Engineer: The target is a YopX family protein from Muribaculaceae: MRKYKFRGKSADTKEWLVGALVPNGKRPCIAPFGELFHLEEVSHETVGQFVELTDRNKREVYEGDILKWKEYDFEKIGVVIWSPSGVFIGHPREHGIQCIGVASTIKETEIIGNIHDNLDLLKGASNG

The starting binder is a nanobody: EVQLVESGGGLVQAGGSLRLSCVASGITSGNYFMAWYRQPPGNERDWVATIILSATDYADSVKGRFTVSRDNAKNTLYLQMNSLEPEDTATYYCWDYFGNIWGQGTLVTVSS

The predicted pose of the binder on its target:
Amino acid sequence: MRKYKFRGKSADTKEWLVGALVPNGKRPCIAPFGELFHLEEVSHETVGQFVELTDRNKREVYEGDILKWKEYDFEKIGVVIWSPSGVFIGHPREHGIQCIGVASTIKETEIIGNIHDNLDLLKGASNG
Amino acid sequence: EVQLVESGGGLVQAGGSLRLSCVASGITSGNYFMAWYRQPPGNERDWVATIILSATDYADSVKGRFTVSRDNAKNTLYLQMNSLEPEDTATYYCWDYFGNIWGQGTLVTVSS
Repeated sequence: MRKYKFRGKSADTKEWLVGALVPNGKRPCIAPFGELFHLEEVSHETVGQFVELTDRNKREVYEGDILKWKEYDFEKIGVVIWSPSGVFIGHPREHGIQCIGVASTIKETEIIGNIHDNLDLLKGASNG
Repeated sequence: EVQLVESGGGLVQAGGSLRLSCVASGITSGNYFMAWYRQPPGNERDWVATIILSATDYADSVKGRFTVSRDNAKNTLYLQMNSLEPEDTATYYCWDYFGNIWGQGTLVTVSS
């Protein structure tokens, strides 16, 4: 059975919530699973979908997570992008037409943060 | 068919502001990875700003003066350009990762 799971940062407490997404235009809510009466508004920009994959440490990967991995002797870093055609990894300072990585490599990566809490990690890896 | 159409360019005096738009047609809502580039006269195309989901990043030369944003309901990418300088004179292009396409560009001329 396919699982539909989202995260979002509470508009009030700024804490991350995980559960079902309840759309409401620019004021979406998350309802934690098993809590029928607990809807909490989340910041629209922070909403990310679970991509049904885990990293090398068995942590669940969400849209907007920042991943780190190695290719040969080079450390790579990128942002998880979910799309109908698949899961991609991209970096804002990388040129070109392709994502940096593909879904098949996610199990060999490590979650090091997310774009909402740890944006500066992308600047370090690009050596801006 | 997928197309990007930039608009909002023009002639502006130094210190002024412009807002560029890039409208995507034929692409579904969900253009999560888009960027602005610019090509000064006689030079190569340079990166200006990128947006991935809600994350943004900017070239050092425009940081603090330019803001990239997106309206998914309108399939439109924006570039708000403030405190414009003559060195900002260029043809500005938007780029969409998933379509791997460029717009035809919009010319921005900043006069002294």

Where does it sit?

Analyst: Across target strands bearing Val79, Ile81 and Phe88, the loop from His91 to Ile97, and a patch around Ile115. Numbering is sequential along each chain, with no antibody scheme. Every structure and every change in binding here is computed, not measured.

Engineer: Binder Ile52, in CDR2, packs against target Val79, Ile81, His91 and Pro92. What's the likely effect of Ile52Val?

Analyst: Likely a loss in binding, with no reliable pose. Valine is one carbon shorter and may underfill this greasy patch.

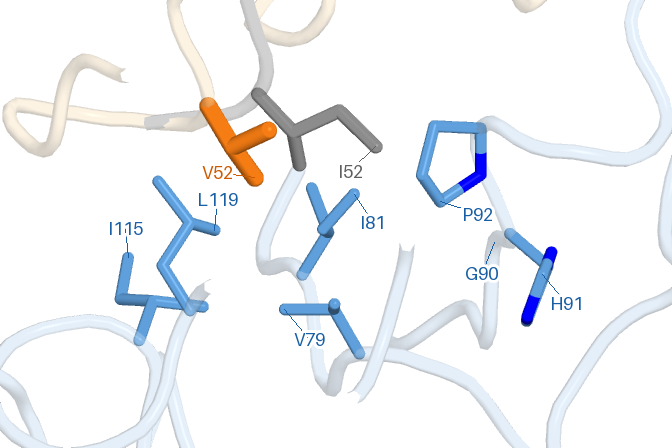
Ile52Val near target Val79, Ile81, His91 and Pro92, with the old side chain gray, the new one orange and target residues blue. These views use one predicted model apiece and draw its polar contacts as dashes; a bond that most other predictions lack is treated as absent in the text.

Engineer: Binder Tyr97, in CDR3, touches target Gln98 and Cys99 and hydrogen-bonds to the latter's backbone. With Tyr97Trp, does the binder hold on any differently?

Analyst: Yes, it is predicted to lose hold, and its placement becomes uncertain. Tryptophan lacks the hydroxyl and may be too bulky.

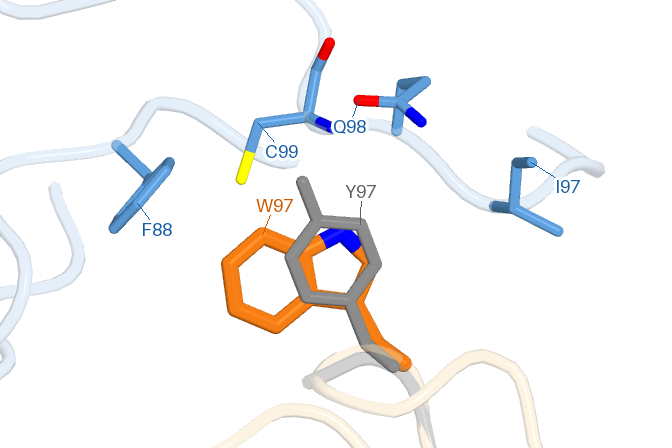
Tyr97Trp, overlaid on the earlier pose, near target Gln98 and Cys99.

Engineer: Binder Thr56, in CDR2, has no stable target contact. What's the verdict on Thr56Ser?

Analyst: Neutral, with predicted binding about unchanged. Serine only grazes target Leu119, so the missing methyl probably contributes little. The starting design remains the current lead.

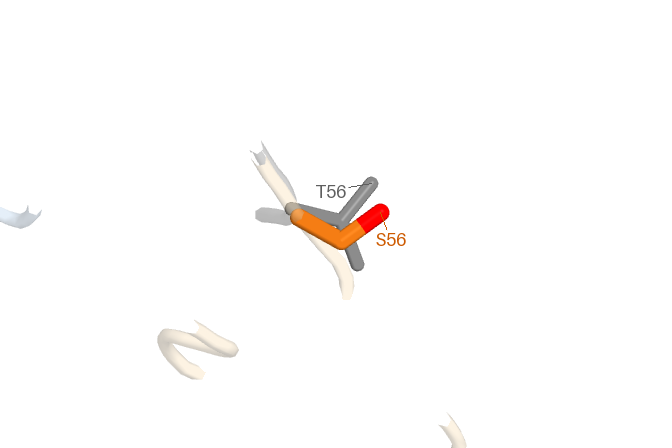
Thr56Ser, with no target residue close enough to draw.

Engineer: Binder Thr50, in CDR2, rests on target Pro92 and hydrogen-bonds to its backbone. Is the effect of Thr50Val on affinity positive, negative or null?

Analyst: Negative in the model, without a dependable pose. Valine keeps the shape but lacks the hydroxyl, which suggests the hydrogen bond matters.

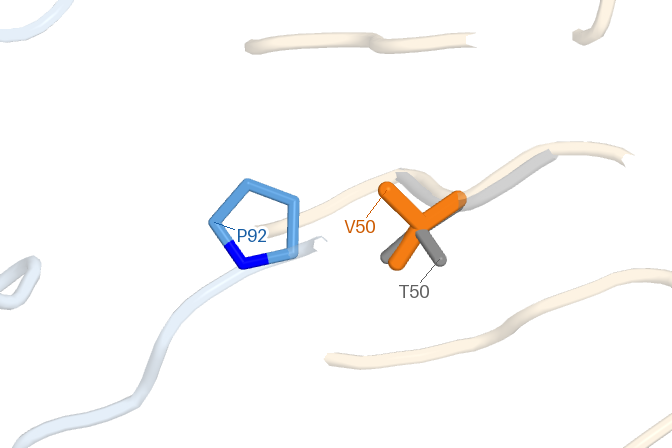
Thr50Val, overlaid on the earlier pose, beside target Pro92.

Engineer: Back to binder Ile52, on the patch around target Val79 and Ile81. Is Ile52His a poorer binder than the current lead?

Analyst: Yes, it is predicted to be poorer, and no convincing pose emerges. A flat, polar ring probably suits these aliphatic neighbours badly.

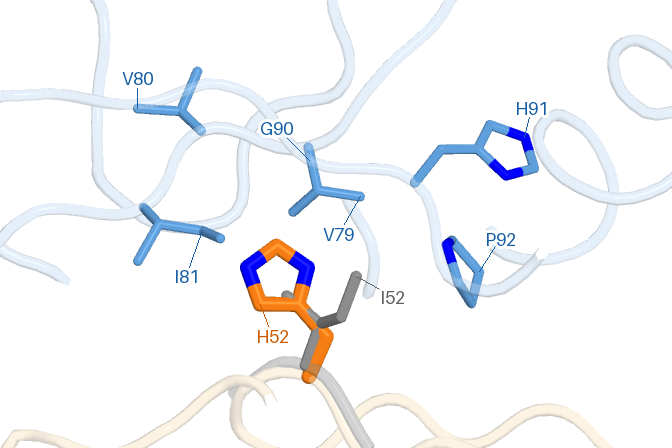
Ile52His, overlaid on the earlier pose, near target Val79, Ile81, His91 and Pro92.

Engineer: Binder Phe98, in CDR3, lies against target Ile81 and Phe88. How does Phe98Tyr affect recognition?

Analyst: Predicted recognition looks essentially the same. Tyrosine instead touches target Ser83, Pro84 and Ser85, hydrogen-bonding to Ser85. The new polar contact may just offset the lost hydrophobic packing.

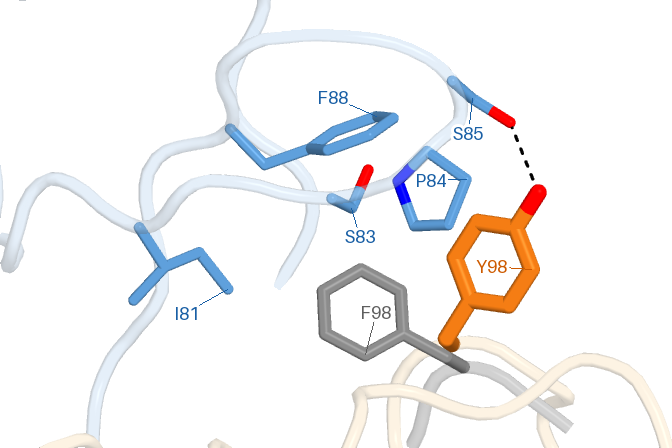
Phe98Tyr among target Ile81, Ser83, Pro84, Ser85 and Phe88.

Engineer: Binder Ile52 still meets target Val79, Ile81, His91 and Pro92. What's the likely effect of Ile52Leu?

Analyst: Likely no real change. Leucine keeps the first three contacts and trades Pro92 for target Gly90. Alongside valine and histidine, this suggests the position needs an aliphatic side chain of isoleucine's size.

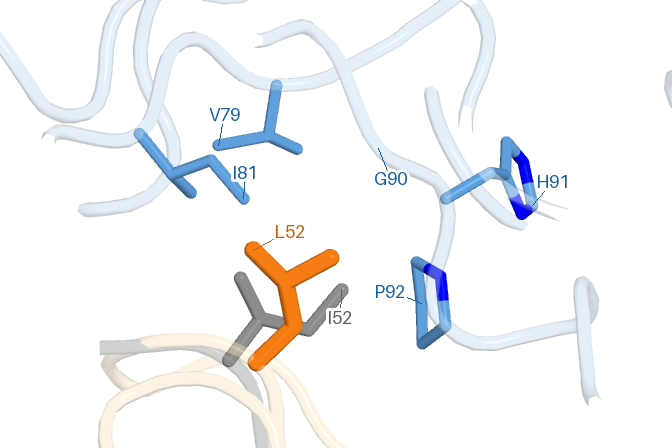
Ile52Leu near target Val79, Ile81, Gly90, His91 and Pro92.

Engineer: Binder Ser54, in CDR2, brushes target Glu45, Ile115 and His116. Does Ser54Asn change the binder's hold?

Analyst: Yes, the expected hold is weaker, and the pose is unreliable. There may be too little room for the larger amide.

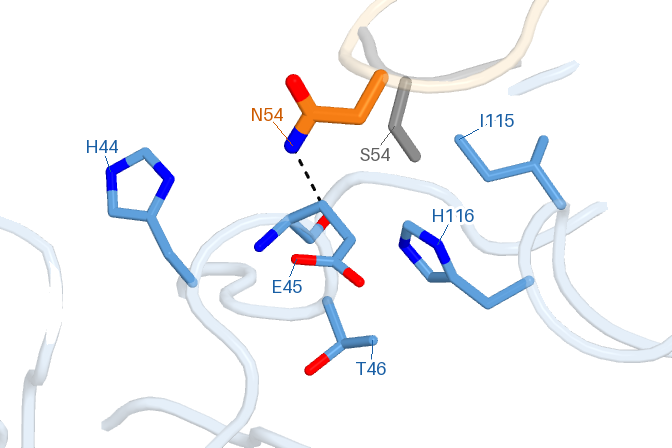
Ser54Asn near target Glu45, Ile115 and His116.

Engineer: Binder Asp57, in CDR2, touches target Pro92 and forms a salt bridge with target Arg93. What's the verdict on Asp57Glu?

Analyst: Unfavourable, with weaker predicted binding and no trustworthy pose. The charge is unchanged, so the extra methylene probably puts it in the wrong place.

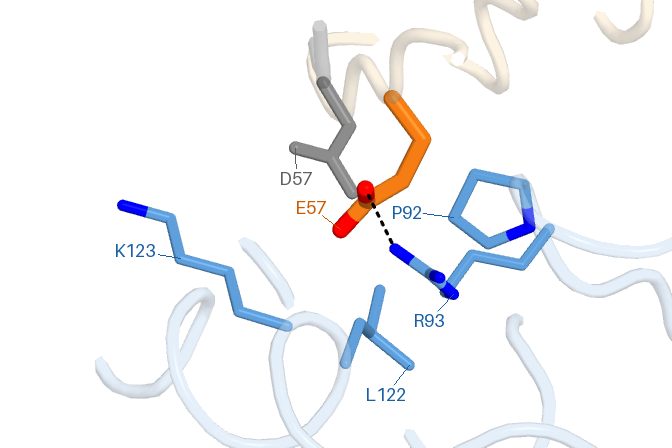
Asp57Glu near target Pro92 and Arg93.

Engineer: Binder Asn100, in CDR3, contacts target Ile97. Is the effect of Asn100Tyr on affinity positive, negative or null?

Analyst: Null, by prediction. Tyrosine finds no lasting contact, and binder Tyr97 lets go of target Cys99, so neither interaction seems essential. The current lead is still the starting design.

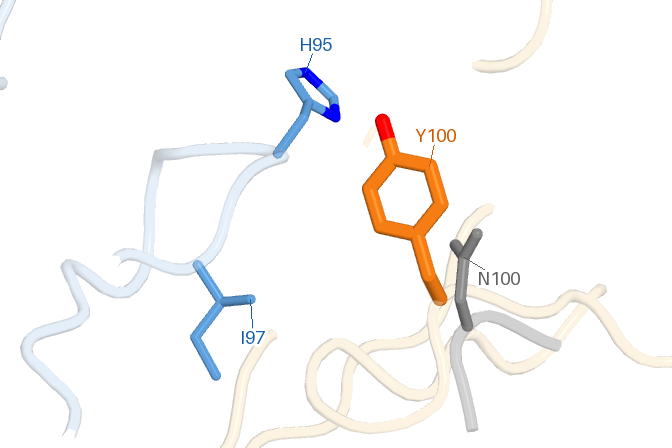
Asn100Tyr near target His95 and Ile97.

Engineer: Binder Phe98 still sits on target Ile81 and Phe88. Is Phe98Ile a poorer binder than the current lead?

Analyst: No, it is predicted to be far better, and becomes the current lead. Isoleucine keeps only the Phe88 contact. Meanwhile binder Phe33 reaches target Ile97, binder Trp95 meets target His95, and binder Tyr97 moves its hydrogen bond from target Cys99 to the backbone of target Glu94. Shedding the ring, which tyrosine retains, may let the neighbours settle against that loop.

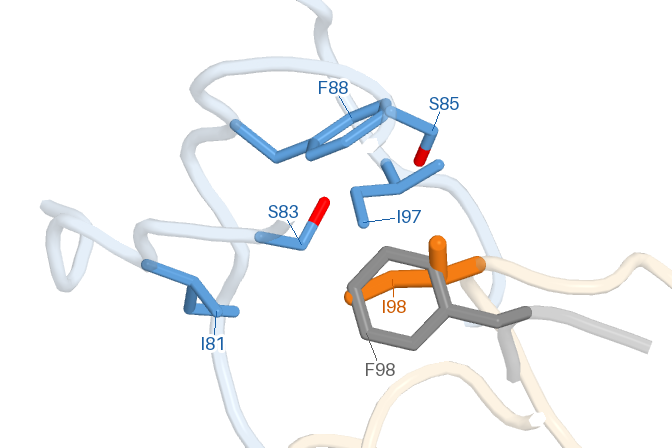
Phe98Ile near target Ile81, Phe88 and Ile97.

Engineer: Binder Thr50 keeps its packing and backbone hydrogen bond with target Pro92. How does Thr50Lys affect recognition?

Analyst: Predicted recognition suffers greatly, with no credible pose. Like valine, lysine lacks the hydroxyl, and it probably also forces a long, positive chain into a tight spot near target Arg93.

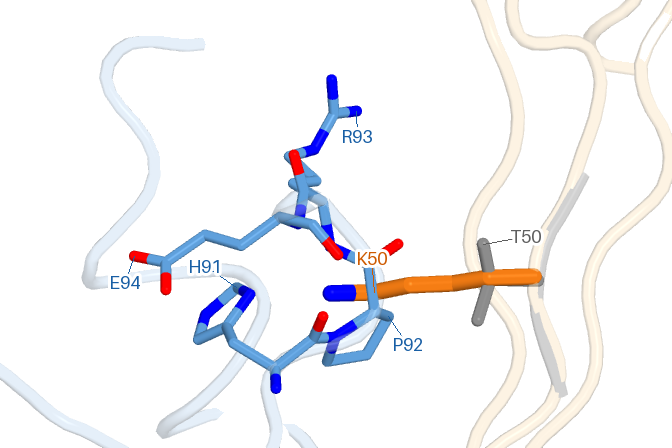
Thr50Lys, overlaid on the earlier pose, near target Pro92 and Arg93.

Engineer: Binder Ala55, in CDR2, only skims target Ile115, Leu119 and Leu122 in the current lead. What's the likely effect of Ala55Val?

Analyst: Likely a gain in binding, and it joins Phe98Ile in the current lead. Valine packs against all three, so its two extra methyls probably fill a hydrophobic gap. That apparently outweighs losing binder Tyr97's bond to target Glu94 and binder Trp95's contact with target His95.

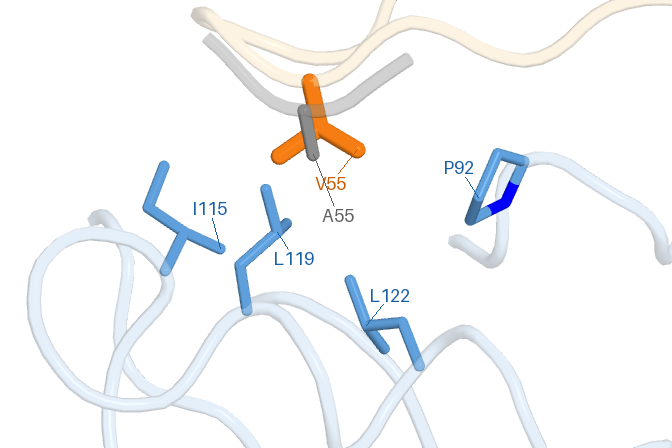
Ala55Val near target Ile115, Leu119 and Leu122.

Engineer: Binder Asn100 now has no persistent target contact. With Asn100Lys, does the binder hold on any differently?

Analyst: Not really; the modelled hold is much as before. Like tyrosine, lysine finds no partner, so this position probably lies outside the working interface.

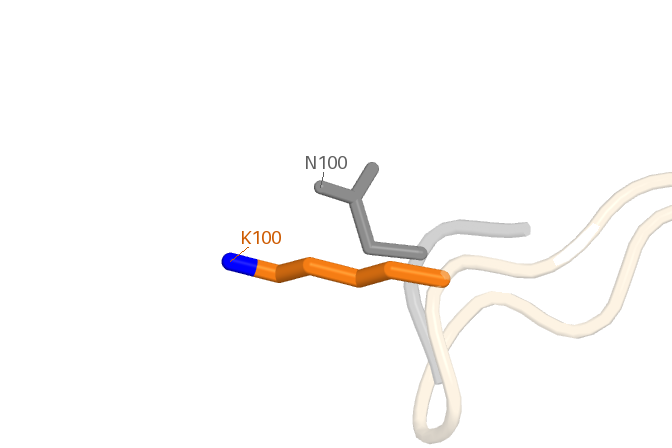
Asn100Lys, with no target residue close enough to draw.

Engineer: Binder Tyr32, in CDR1, lies against target Ile81, Trp82 and Ser83. What's the verdict on Tyr32Lys?

Analyst: Favourable: predicted binding improves, and the current lead takes this substitution. Lysine still packs on target Ile81, forms a salt bridge with target Glu63 and hydrogen-bonds to the backbone of target Trp82. Its carbon chain probably preserves the packing while its charged tip adds polar anchors.

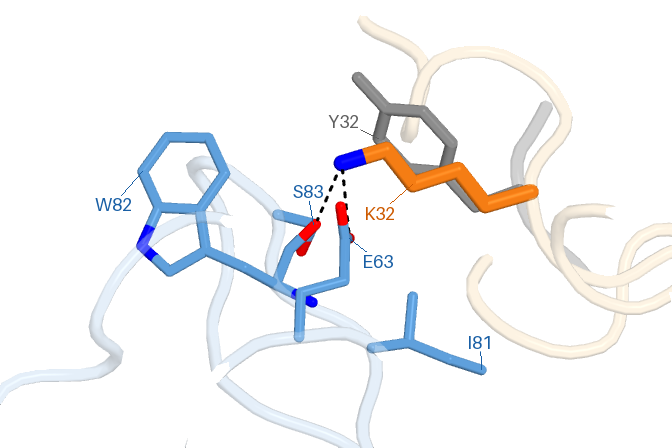
Tyr32Lys near target Glu63, Ile81, Trp82 and Ser83.

Engineer: Binder Ser54 lightly touches target Ile115 and His116. Is the effect of Ser54Gly on affinity positive, negative or null?

Analyst: Null, as computed, so serine stays. Glycine makes no consistent contact. Given the asparagine result, being small seems to matter more here than touching the target.

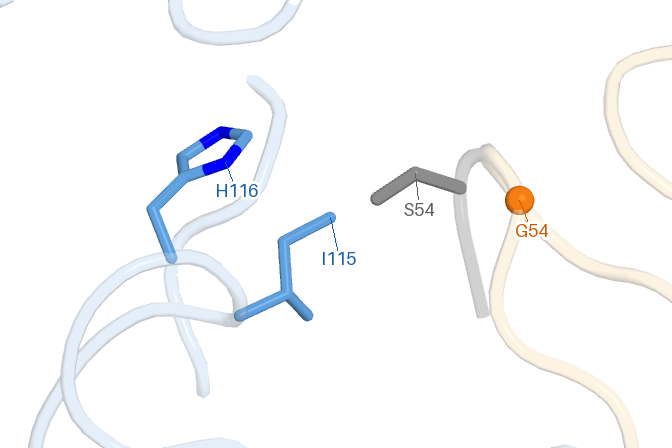
Ser54Gly near target Ile115 and His116.

Engineer: Binder Asp57 packs on target Pro92 and Arg93 and keeps its salt bridge. Is Asp57Tyr a poorer binder than the current lead?

Analyst: Yes, poorer by prediction. Tyrosine touches target Pro92 and Leu122, but the salt bridge goes, as does binder Tyr58's backbone hydrogen bond to target Arg93. Together with the glutamate result, this suggests that both charge and short reach count.

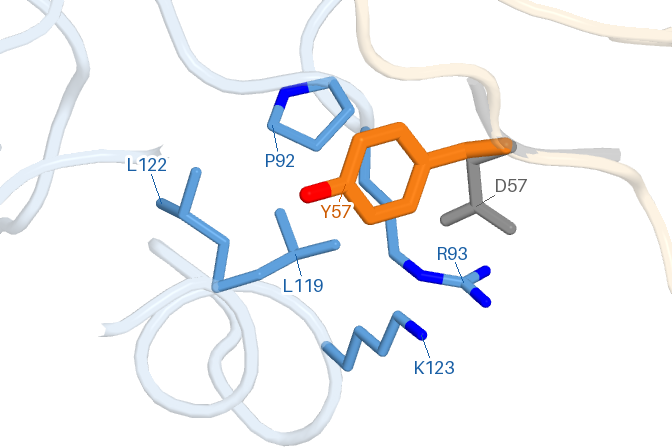
Asp57Tyr near target Pro92, Arg93 and Leu122.

Engineer: Binder Leu53, in CDR2, contacts target Glu63 and Ile115. How does Leu53Phe affect recognition?

Analyst: Predicted recognition suffers, so leucine stays. Phenylalanine keeps both contacts and adds target Val79 and Ile81. The contacts don't explain the loss, though the rigid ring may fit awkwardly.

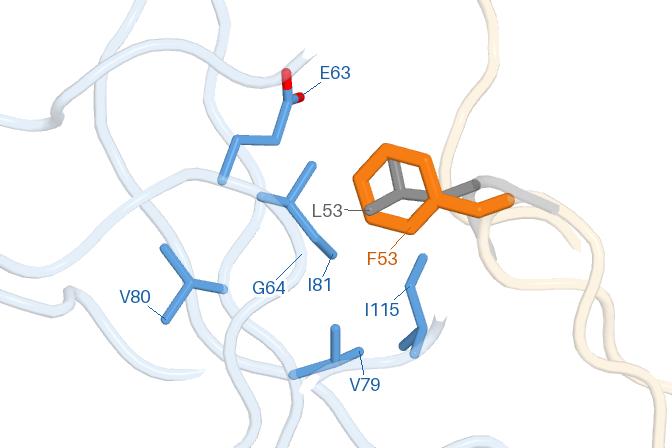
Leu53Phe near target Glu63, Val79, Ile81 and Ile115.

Engineer: Which design is best overall?

Analyst: The one combining Phe98Ile, Ala55Val and Tyr32Lys, which has a confidently modelled interface and is predicted to bind far better than the start: EVQLVESGGGLVQAGGSLRLSCVASGITSGNKFMAWYRQPPGNERDWVATIILSVTDYADSVKGRFTVSRDNAKNTLYLQMNSLEPEDTATYYCWDYIGNIWGQGTLVTVSS

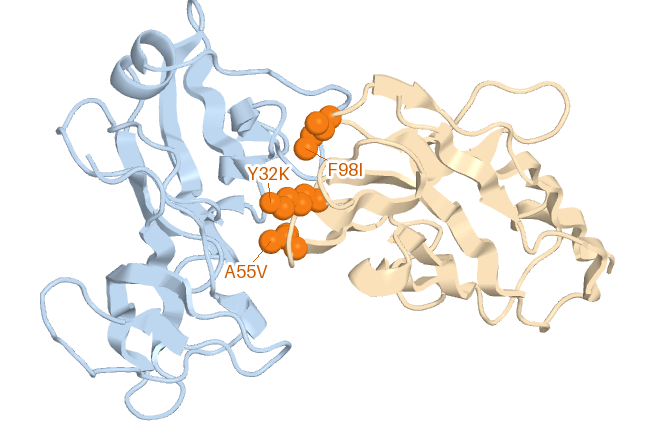
The final complex, with the target pale blue, the binder pale orange and the side chains that differ from the start as orange spheres.

Engineer: What does this target want from a binder?

Analyst: The predictions favour well-sized aliphatic side chains on its hydrophobic patches: isoleucine or leucine at binder position 52 against target Val79 and Ile81, leucine at 53 against target Ile115, valine at 55 against target Ile115, Leu119 and Leu122, and isoleucine at 98 against target Phe88.

They also favour precise polar partners: binder Thr50 for the backbone of target Pro92, binder Asp57 for target Arg93, and binder Lys32 for target Glu63. Binder Tyr97 lines the target loop from Glu94 to Ile97, and in the final model it again hydrogen-bonds to the Glu94 backbone.

Binder positions 56 and 100 tolerate the substitutions tried. The predictions argue against losing the hydroxyl at 50, shrinking 52 or making it polar, lengthening or neutralising 57, and adding bulk at 53, 54 or 97.